The starting design was an 88-residue minibinder modelled against a C-type lysozyme inhibitor domain-containing protein from Symbiopectobacterium. Every structure and binding outcome described here was computed rather than measured.

Target sequence: MNYRAVIPLALLLLLTAGCSAPQGMNCQGEVKTLPGHPIGMTSAIIIDNTVAFSVLMPKQRIESGLLHSVDSSRYVPWAVTKEGYLAQRLSGNRFCIINPEKNEYTIYQCQ

Starting design: NSEESKEIIEYLKFILEQMDKVKEEIEEEKEENEEEEEEEELIEELETLKELLDILIDVAKNPKSIEFSKKLAKNIYKDFIKIIKKRQ

Here is the predicted structure of the unmutated complex.
């Protein structure tokens, strides 16, 4: 047995390297009225896996759920959240949450 | 409900057409009276509302999203009427 500890250790290291914890992005959001007038700024951590995303804030967590494809000339995956928000994945570092109860939307730009 | 989804989509497209007509009217007025900052702001507001409507047309294709679509459409329409009133 010329390799009794080497192969098991190397395989374990590869598994741990491949199982990195999910990382959130630090994002800054501009809050706007529906016609696009700025109201204010906010921040969140967004965890994105391309098919869904989460918006993490101190007092609230928004889950998009599974995003639907858009079949128009504009590709913007979307979902309606359980809170009644429209969640949009604009890109890998841009996200939108529309709140119809407040007539506001927030565009998050992430690093 | 596929029929209800079609009805809301037709309504959304009708609103979009009205927004395009109002935008054209504002653009014609801007050319005739030389450019004014107020008219430019109204055009930008209309473009933002139109972008929301385009998204909503896609959302309304999902029957489970019809009630959400009606609520947001009502709010968009209210803001569109406010733009029309600013011109009077």

The binder sat on the target through its second and third helices. Helix 2 ran from the target's loop at L34, P35 and H37 across to the strand residues Q88, L86 and W78. Helix 3 covered the target's V80, I98 and P100, with polar links to E101 and N103. Each variant was compared with the working design, the best so far, and its swaps were carried forward only if it took that design's place.

## Variant 1: F68E/D79S

The binder's F68 lay against the target's V80, G84, Y85, L86 and P100, and its D79 against P35. For this variant, the interface was predicted to bind far worse, and no reliable pose emerged. Putting a charge on a largely hydrophobic patch was a likely cost, though the two swaps could not be separated.

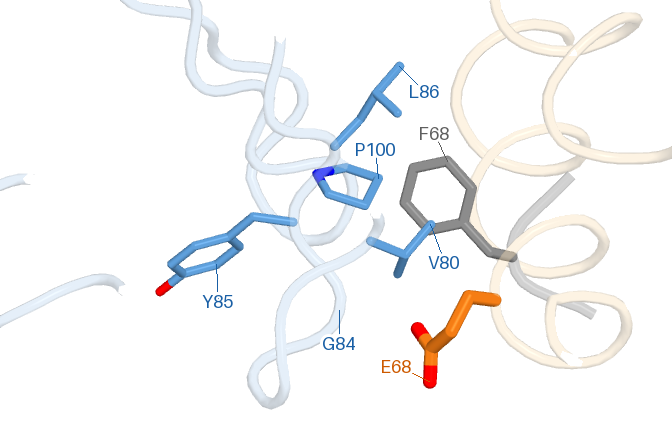
F68E near the target's V80, L86 and P100, with the old side chain gray, the new one orange and target residues blue. Here and below, any dashes link polar atoms that lie close in one sampled model; some don't hold up in repeat predictions, and the text doesn't count them.

## Variant 2: I55F/L72Y/D79H

In the binder, I55 touched the target's Q88, L72 met L34 and I98, and D79 met P35. In the model, these swaps appeared to leave the design much worse at binding. It could not be placed with confidence, perhaps because three new rings crowded the interface.

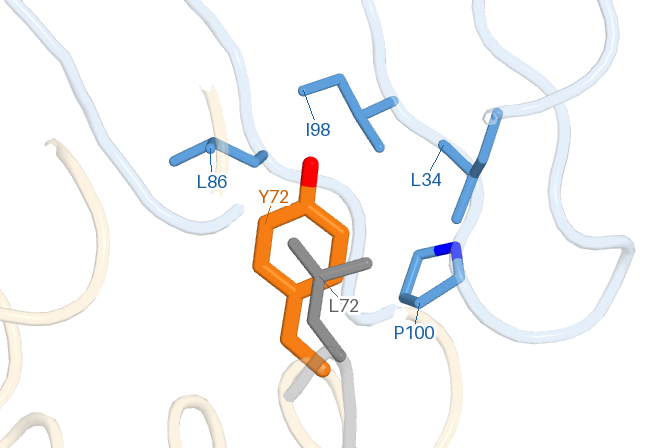
L72Y among the target's L34, L86, I98 and P100.

## Variant 3: E41Q/V59F/K71R

The binder's E41 rested on the target's H37 and V59 on W78 and L86, while K71 touched P100 and formed a salt bridge with E101. The predictions suggested this variant might well bind far less tightly than the working design. Its placement was uncertain. The bulky phenylalanine was a plausible culprit, the other swaps being fairly conservative.

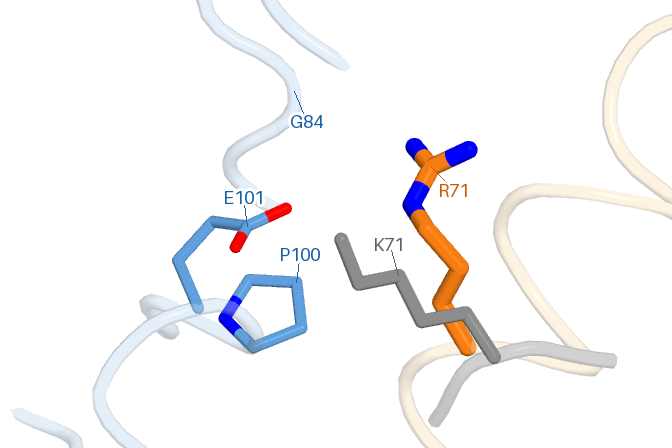
K71R near the target's P100 and E101, overlaid on the earlier design's pose.

## Variant 4: I55L

The binder's I55 contacted the target's Q88. The computed verdict was probably no real difference in affinity, so isoleucine stayed. Leucine kept the target's Q88 and also reached L86, but trading one similar hydrophobic side chain for another apparently mattered little.

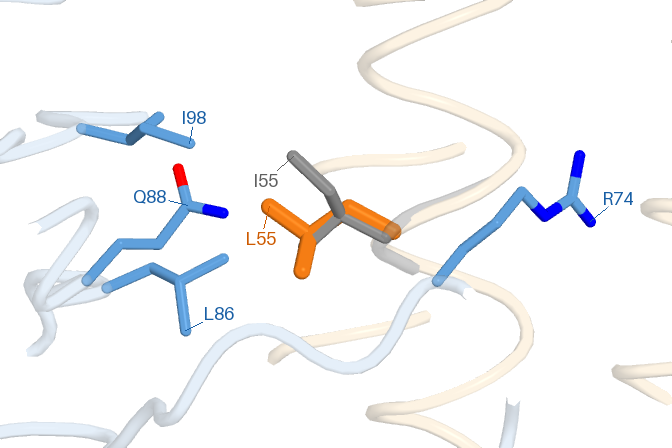
I55L beside the target's L86, Q88 and I98.

## Variant 5: F68I/K71Y/I76V

The binder's F68 covered the target's V80/L86 patch, K71 paired with E101, and I76 grazed L34. With these swaps in the sequence, expected affinity was much lower. No dependable pose was found. Tyrosine could not keep the salt bridge, and the shorter, branched isoleucine may have fitted the patch poorly.

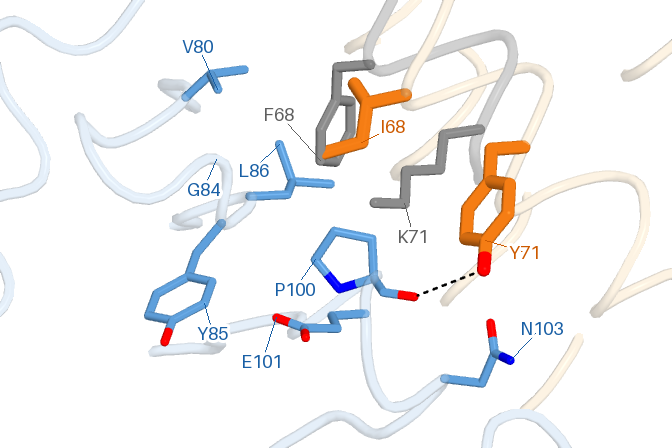
F68I and K71Y near the target's V80, L86, P100 and E101.

## Variant 6: L52K/S65A/D79N

The binder's L52 sat on the target's L34, S65 brushed W78 and V80, and D79 touched P35. This combination tended to worsen predicted binding and was dropped. K52 left the target's L34 for I98 and Y105, A65 only skimmed V80, and N79 kept P35 while adding a hydrogen bond to N103. A charge among hydrophobic residues may have outweighed that bond.

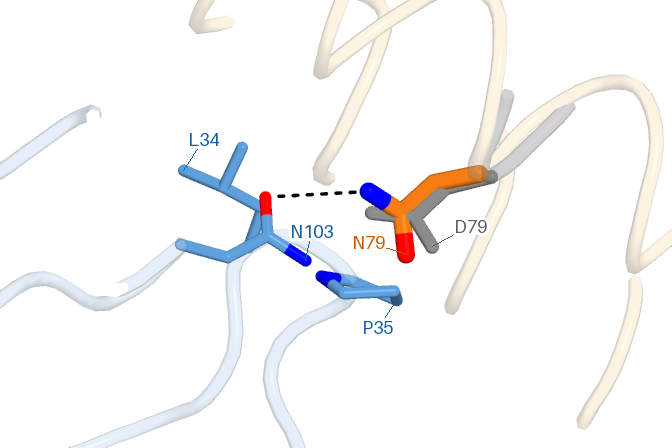
D79N beside the target's L34, P35 and N103.

## Variant 7: F68M

The binder's F68 spanned the target's V80, G84, Y85, L86 and P100. For the F68M variant, the interface was predicted to bind better, and it became the working design.

Methionine touched only the target's V80 and L86, but contacts appeared elsewhere: the binder's D54 formed a salt bridge with the target's R74, S65 settled against W78, and K71 drew closer to E101. A flexible, unbranched side chain may have kept the patch covered while letting both helices seat better.

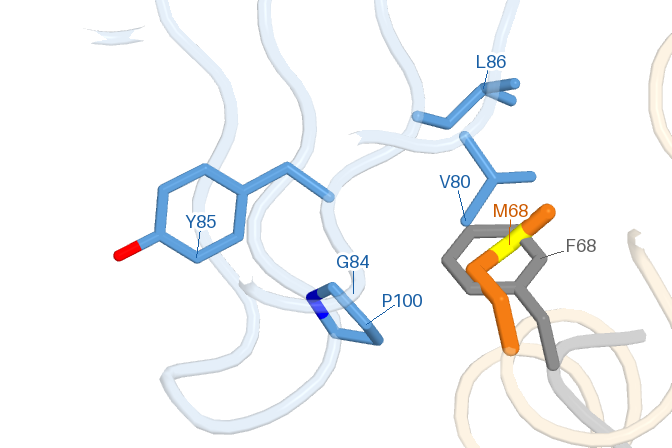
F68M against the target's V80, G84, Y85, L86 and P100.

## Variant 8: I55L

This swap was now made alongside M68, with the binder's I55 touching the target's Q88. In the model, it appeared to leave the design no better or worse at binding, and it was not kept. L55 contacted the target's Y75 and L86 instead, and the binder's D54 gained a backbone hydrogen bond with Y75. The new contacts seemingly just offset the old.

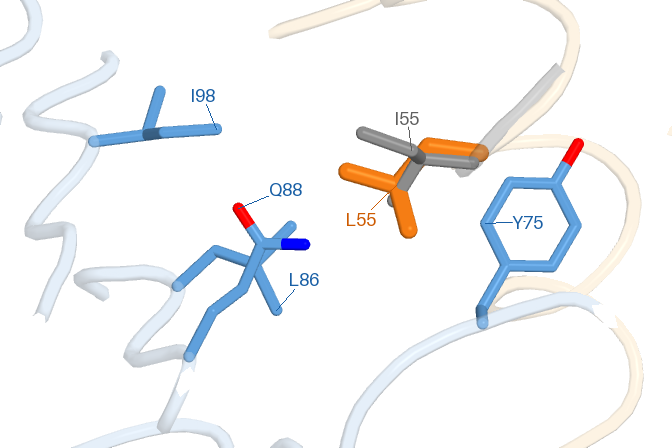
I55L near the target's Y75, L86 and Q88.

## Variant 9: E41S/D58W/K71L

The binder's E41 met the target's H37, D58 met Y75, and K71 paired with E101. By prediction, this variant might well bind much less tightly than the working design. It had no trustworthy pose. Loss of the salt bridge, a shortened residue 41 or the large tryptophan could each have contributed.

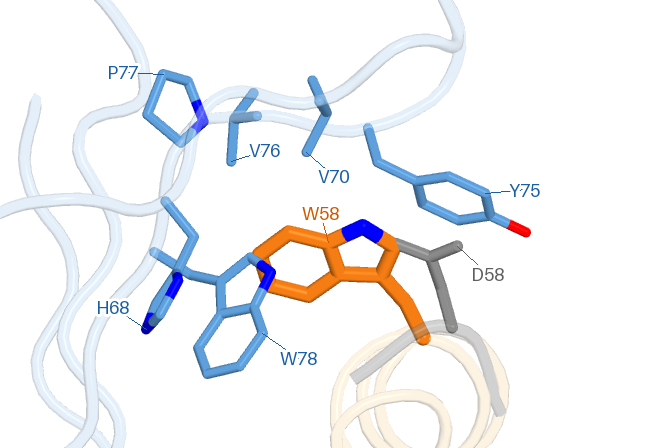
D58W near the target's V70, Y75 and W78, overlaid on the earlier design's pose.

## Variant 10: L52R/I76S

The binder's L52 rested on the target's L34, which I76 touched only lightly. The computed reading was probably a large loss in affinity, and the arrangement of the complex was unresolved. Both swaps put polar groups beside the target's hydrophobic L34, and serine may also have loosened the binder's own core.

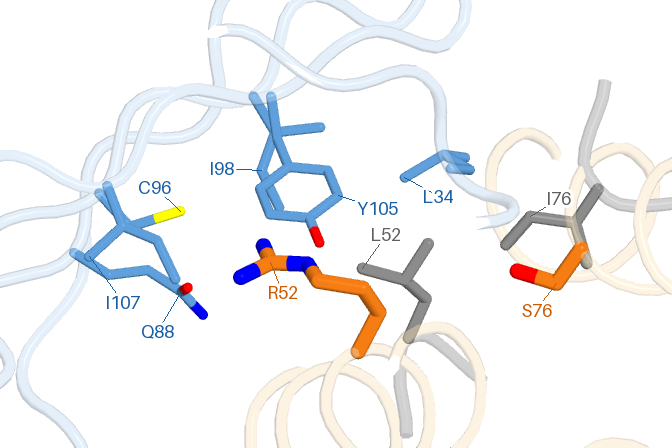
L52R and I76S near the target's L34, I98 and Y105.

## Variant 11: E45L/T48S

The binder's E45 lay along the target's P35 and H37, hydrogen bonding to the latter, while T48 touched P35 and Y105 and bonded to the P35 backbone. Once both swaps were in, predicted affinity was far lower. The model offered no firm placement. Leucine could not make the histidine bond and serine lacked threonine's methyl group, so the hold on this loop probably suffered.

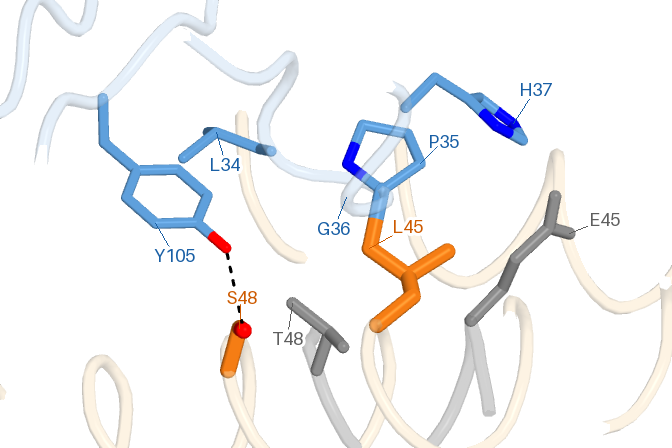
E45L and T48S near the target's P35, H37 and Y105.

## Variant 12: L52I/D58E/D79N

The binder's L52 touched the target's L34, D58 touched Y75, and D79 touched P35. Together these swaps tended to improve predicted binding, and all three entered the working design.

I52 kept the target's L34 and added Y105, E58 stayed on Y75, and N79 kept P35 and hydrogen bonded to N103, which the binder's N75 no longer contacted. The N79 bond seen in variant 6 now came with a hydrophobic residue 52, which may explain the difference, though no swap was isolated.

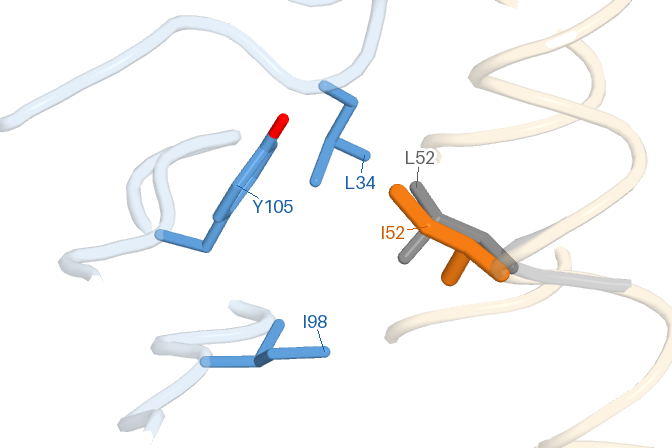
L52I among the target's L34, I98 and Y105.

## Variant 13: E45V/D54S

The binder's E45 touched the target's P35 and hydrogen bonded to H37, while D54 just reached Y75. For this variant, the modelled interface bound far worse, with no convincing pose. As in variant 11, the histidine's partner had become hydrophobic, a possible shared cause, although each variant carried a second swap.

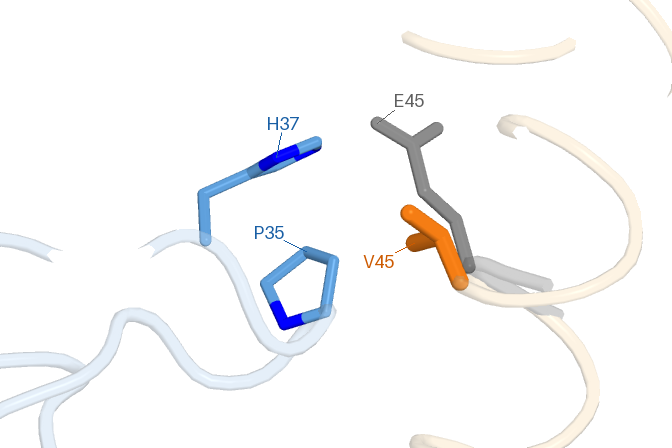
E45V near the target's P35 and H37, overlaid on the earlier design's pose.

## Variant 14: I52T/E58M/S65I

The binder's I52 contacted the target's L34 and Y105, E58 contacted Y75, and S65 contacted W78. In the model, these swaps appeared to leave the design far poorer at binding. Its position was left in doubt. Threonine offered less hydrophobic surface, and isoleucine may have been too large for the serine's place.

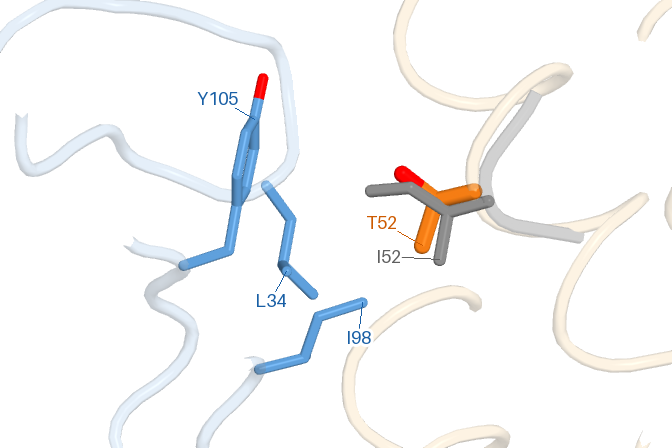
I52T near the target's L34, I98 and Y105, overlaid on the earlier design's pose.

## Variant 15: L49Y/I52T/V59L

The binder's L49 lay on the target's L34 and P35, I52 on L34 and Y105, and V59 on W78 and L86. The calculations indicated this variant might well bind far less tightly than the working design. No credible pose resulted. Three hydrophobic contacts were reshaped at once, so the cause could not be assigned.

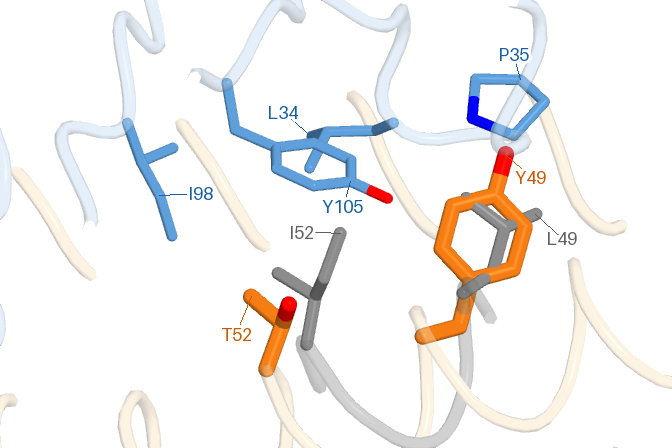
L49Y and I52T near the target's L34, P35 and Y105.

## Variant 16: V59A

The binder's V59 bridged the target's W78 and L86. The predicted result was probably a large drop in affinity, so valine stayed.

Alanine kept the target's W78 but fell short of L86. The binder's I52 gained the target's I98, while I55 lost Q88, N62 lost W78 and K71 lost P100. Valine therefore seemed to help seat the wider interface. Phenylalanine and leucine had also fared badly here, in company with other swaps, hinting at a narrow size preference.

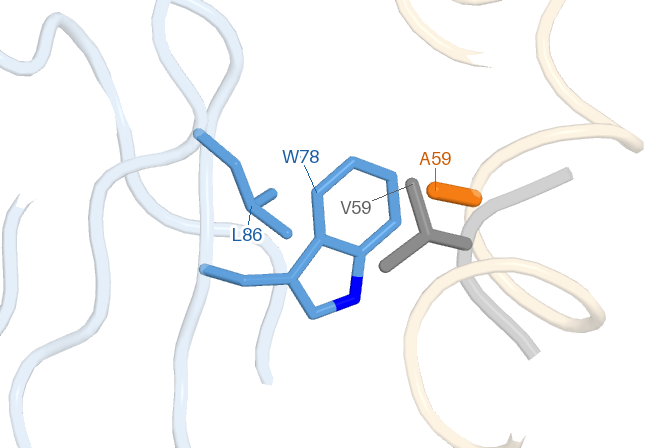
V59A beside the target's W78 and L86.

## Variant 17: E58K

The binder's E58 leaned on the target's Y75. With lysine in the sequence, computed affinity was essentially unchanged, and glutamate was retained. K58 made the same contact, suggesting that the side chain's carbon stretch mattered more than its charge.

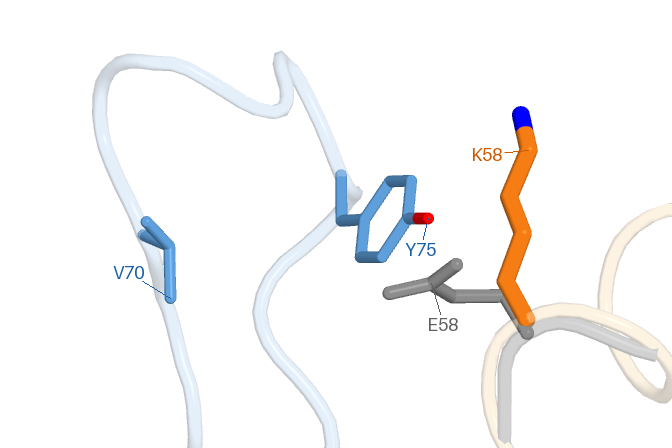
E58K beside the target's V70 and Y75.

## Variant 18: E41D/L72E

The binder's E41 touched the target's H37, and L72 sat among L34, I98 and P100. This pair tended to worsen predicted binding sharply, leaving no well-defined pose. Burying a carboxylate among hydrophobic residues, near the target's acidic E101, seemed the likelier cause, though the shorter aspartate may have contributed.

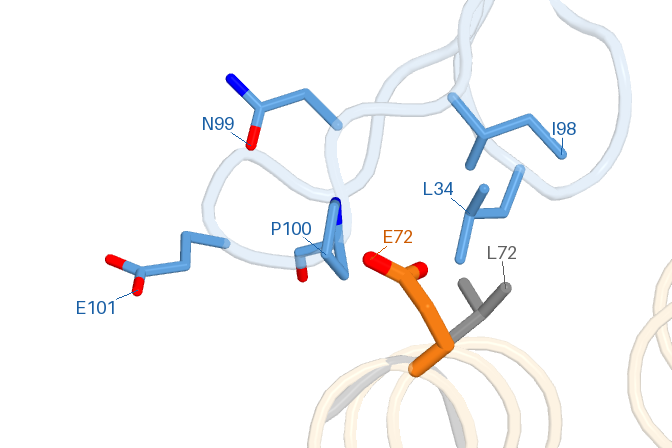
L72E near the target's L34, I98, P100 and E101, overlaid on the earlier design's pose.

## Variant 19: I55Q/N75R

The binder's I55 touched the target's Q88, and N75 hydrogen bonded to the P100 backbone. For this variant, the interface was predicted to bind better, and both swaps were kept.

Q55 lay against the target's Y75 and bonded to the V76 backbone. R75 bonded to the backbone of the target's P100 and E101 and rested against P100 and N103. The binder's K71 lost the target's P100, and L72 lost L34. Long polar side chains reaching exposed backbone probably outweighed those losses, but neither swap was tested alone.

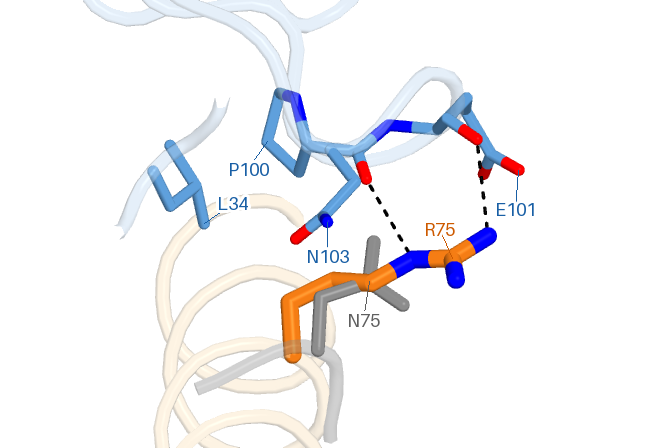
N75R near the target's P100, E101 and N103.

## What this target wants

The best design overall was variant 19, carrying L52I/I55Q/D58E/F68M/N75R/D79N relative to the start. It was predicted to bind far better than the starting design, with a confidently modelled interface.

Final design: NSEESKEIIEYLKFILEQMDKVKEEIEEEKEENEEEEEEEELIEELETLKEILDQLIEVAKNPKSIEMSKKLAKRIYKNFIKIIKKRQ

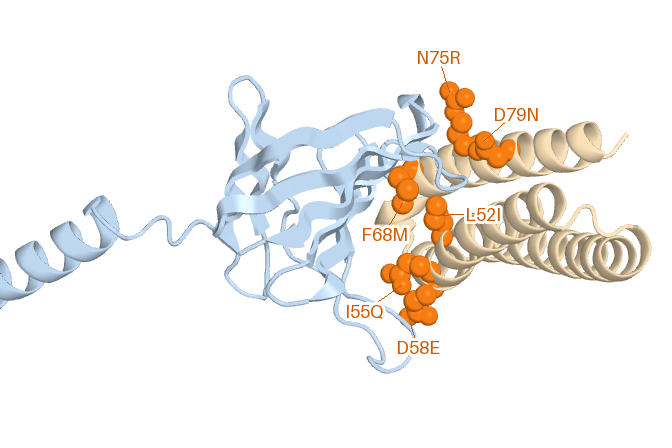
The whole final complex, with the target pale blue, the binder pale orange and side chains that differ from the start as orange spheres.

The predictions favored a hydrophobic center of moderately sized side chains. The binder's L49 and I52 covered the target's L34, V59 bridged W78 and L86, M68 lay on V80, L86 and P100, and L72 met I98 and P100. Single swaps gave the firmest evidence: valine over alanine at 59, and methionine over phenylalanine at 68.

Around that center, the favored design used polar side chains with specific partners. The binder's E45 bonded to the target's H37, Q55 to the V76 backbone, K71 to E101, R75 to the P100 and E101 backbone, and N79 to N103. Its T48 sat against the target's P35 and Y105. Binder position 58 tolerated either charge, and leucine at 55 made no real difference.

The predictions argued against shrinking binder residue 59. Less firmly, because these swaps came in groups, they also argued against charges at 52, 68 or 72, threonine at 52, aromatic rings at 49, 59 or 72, and hydrophobic replacements for E45 or K71.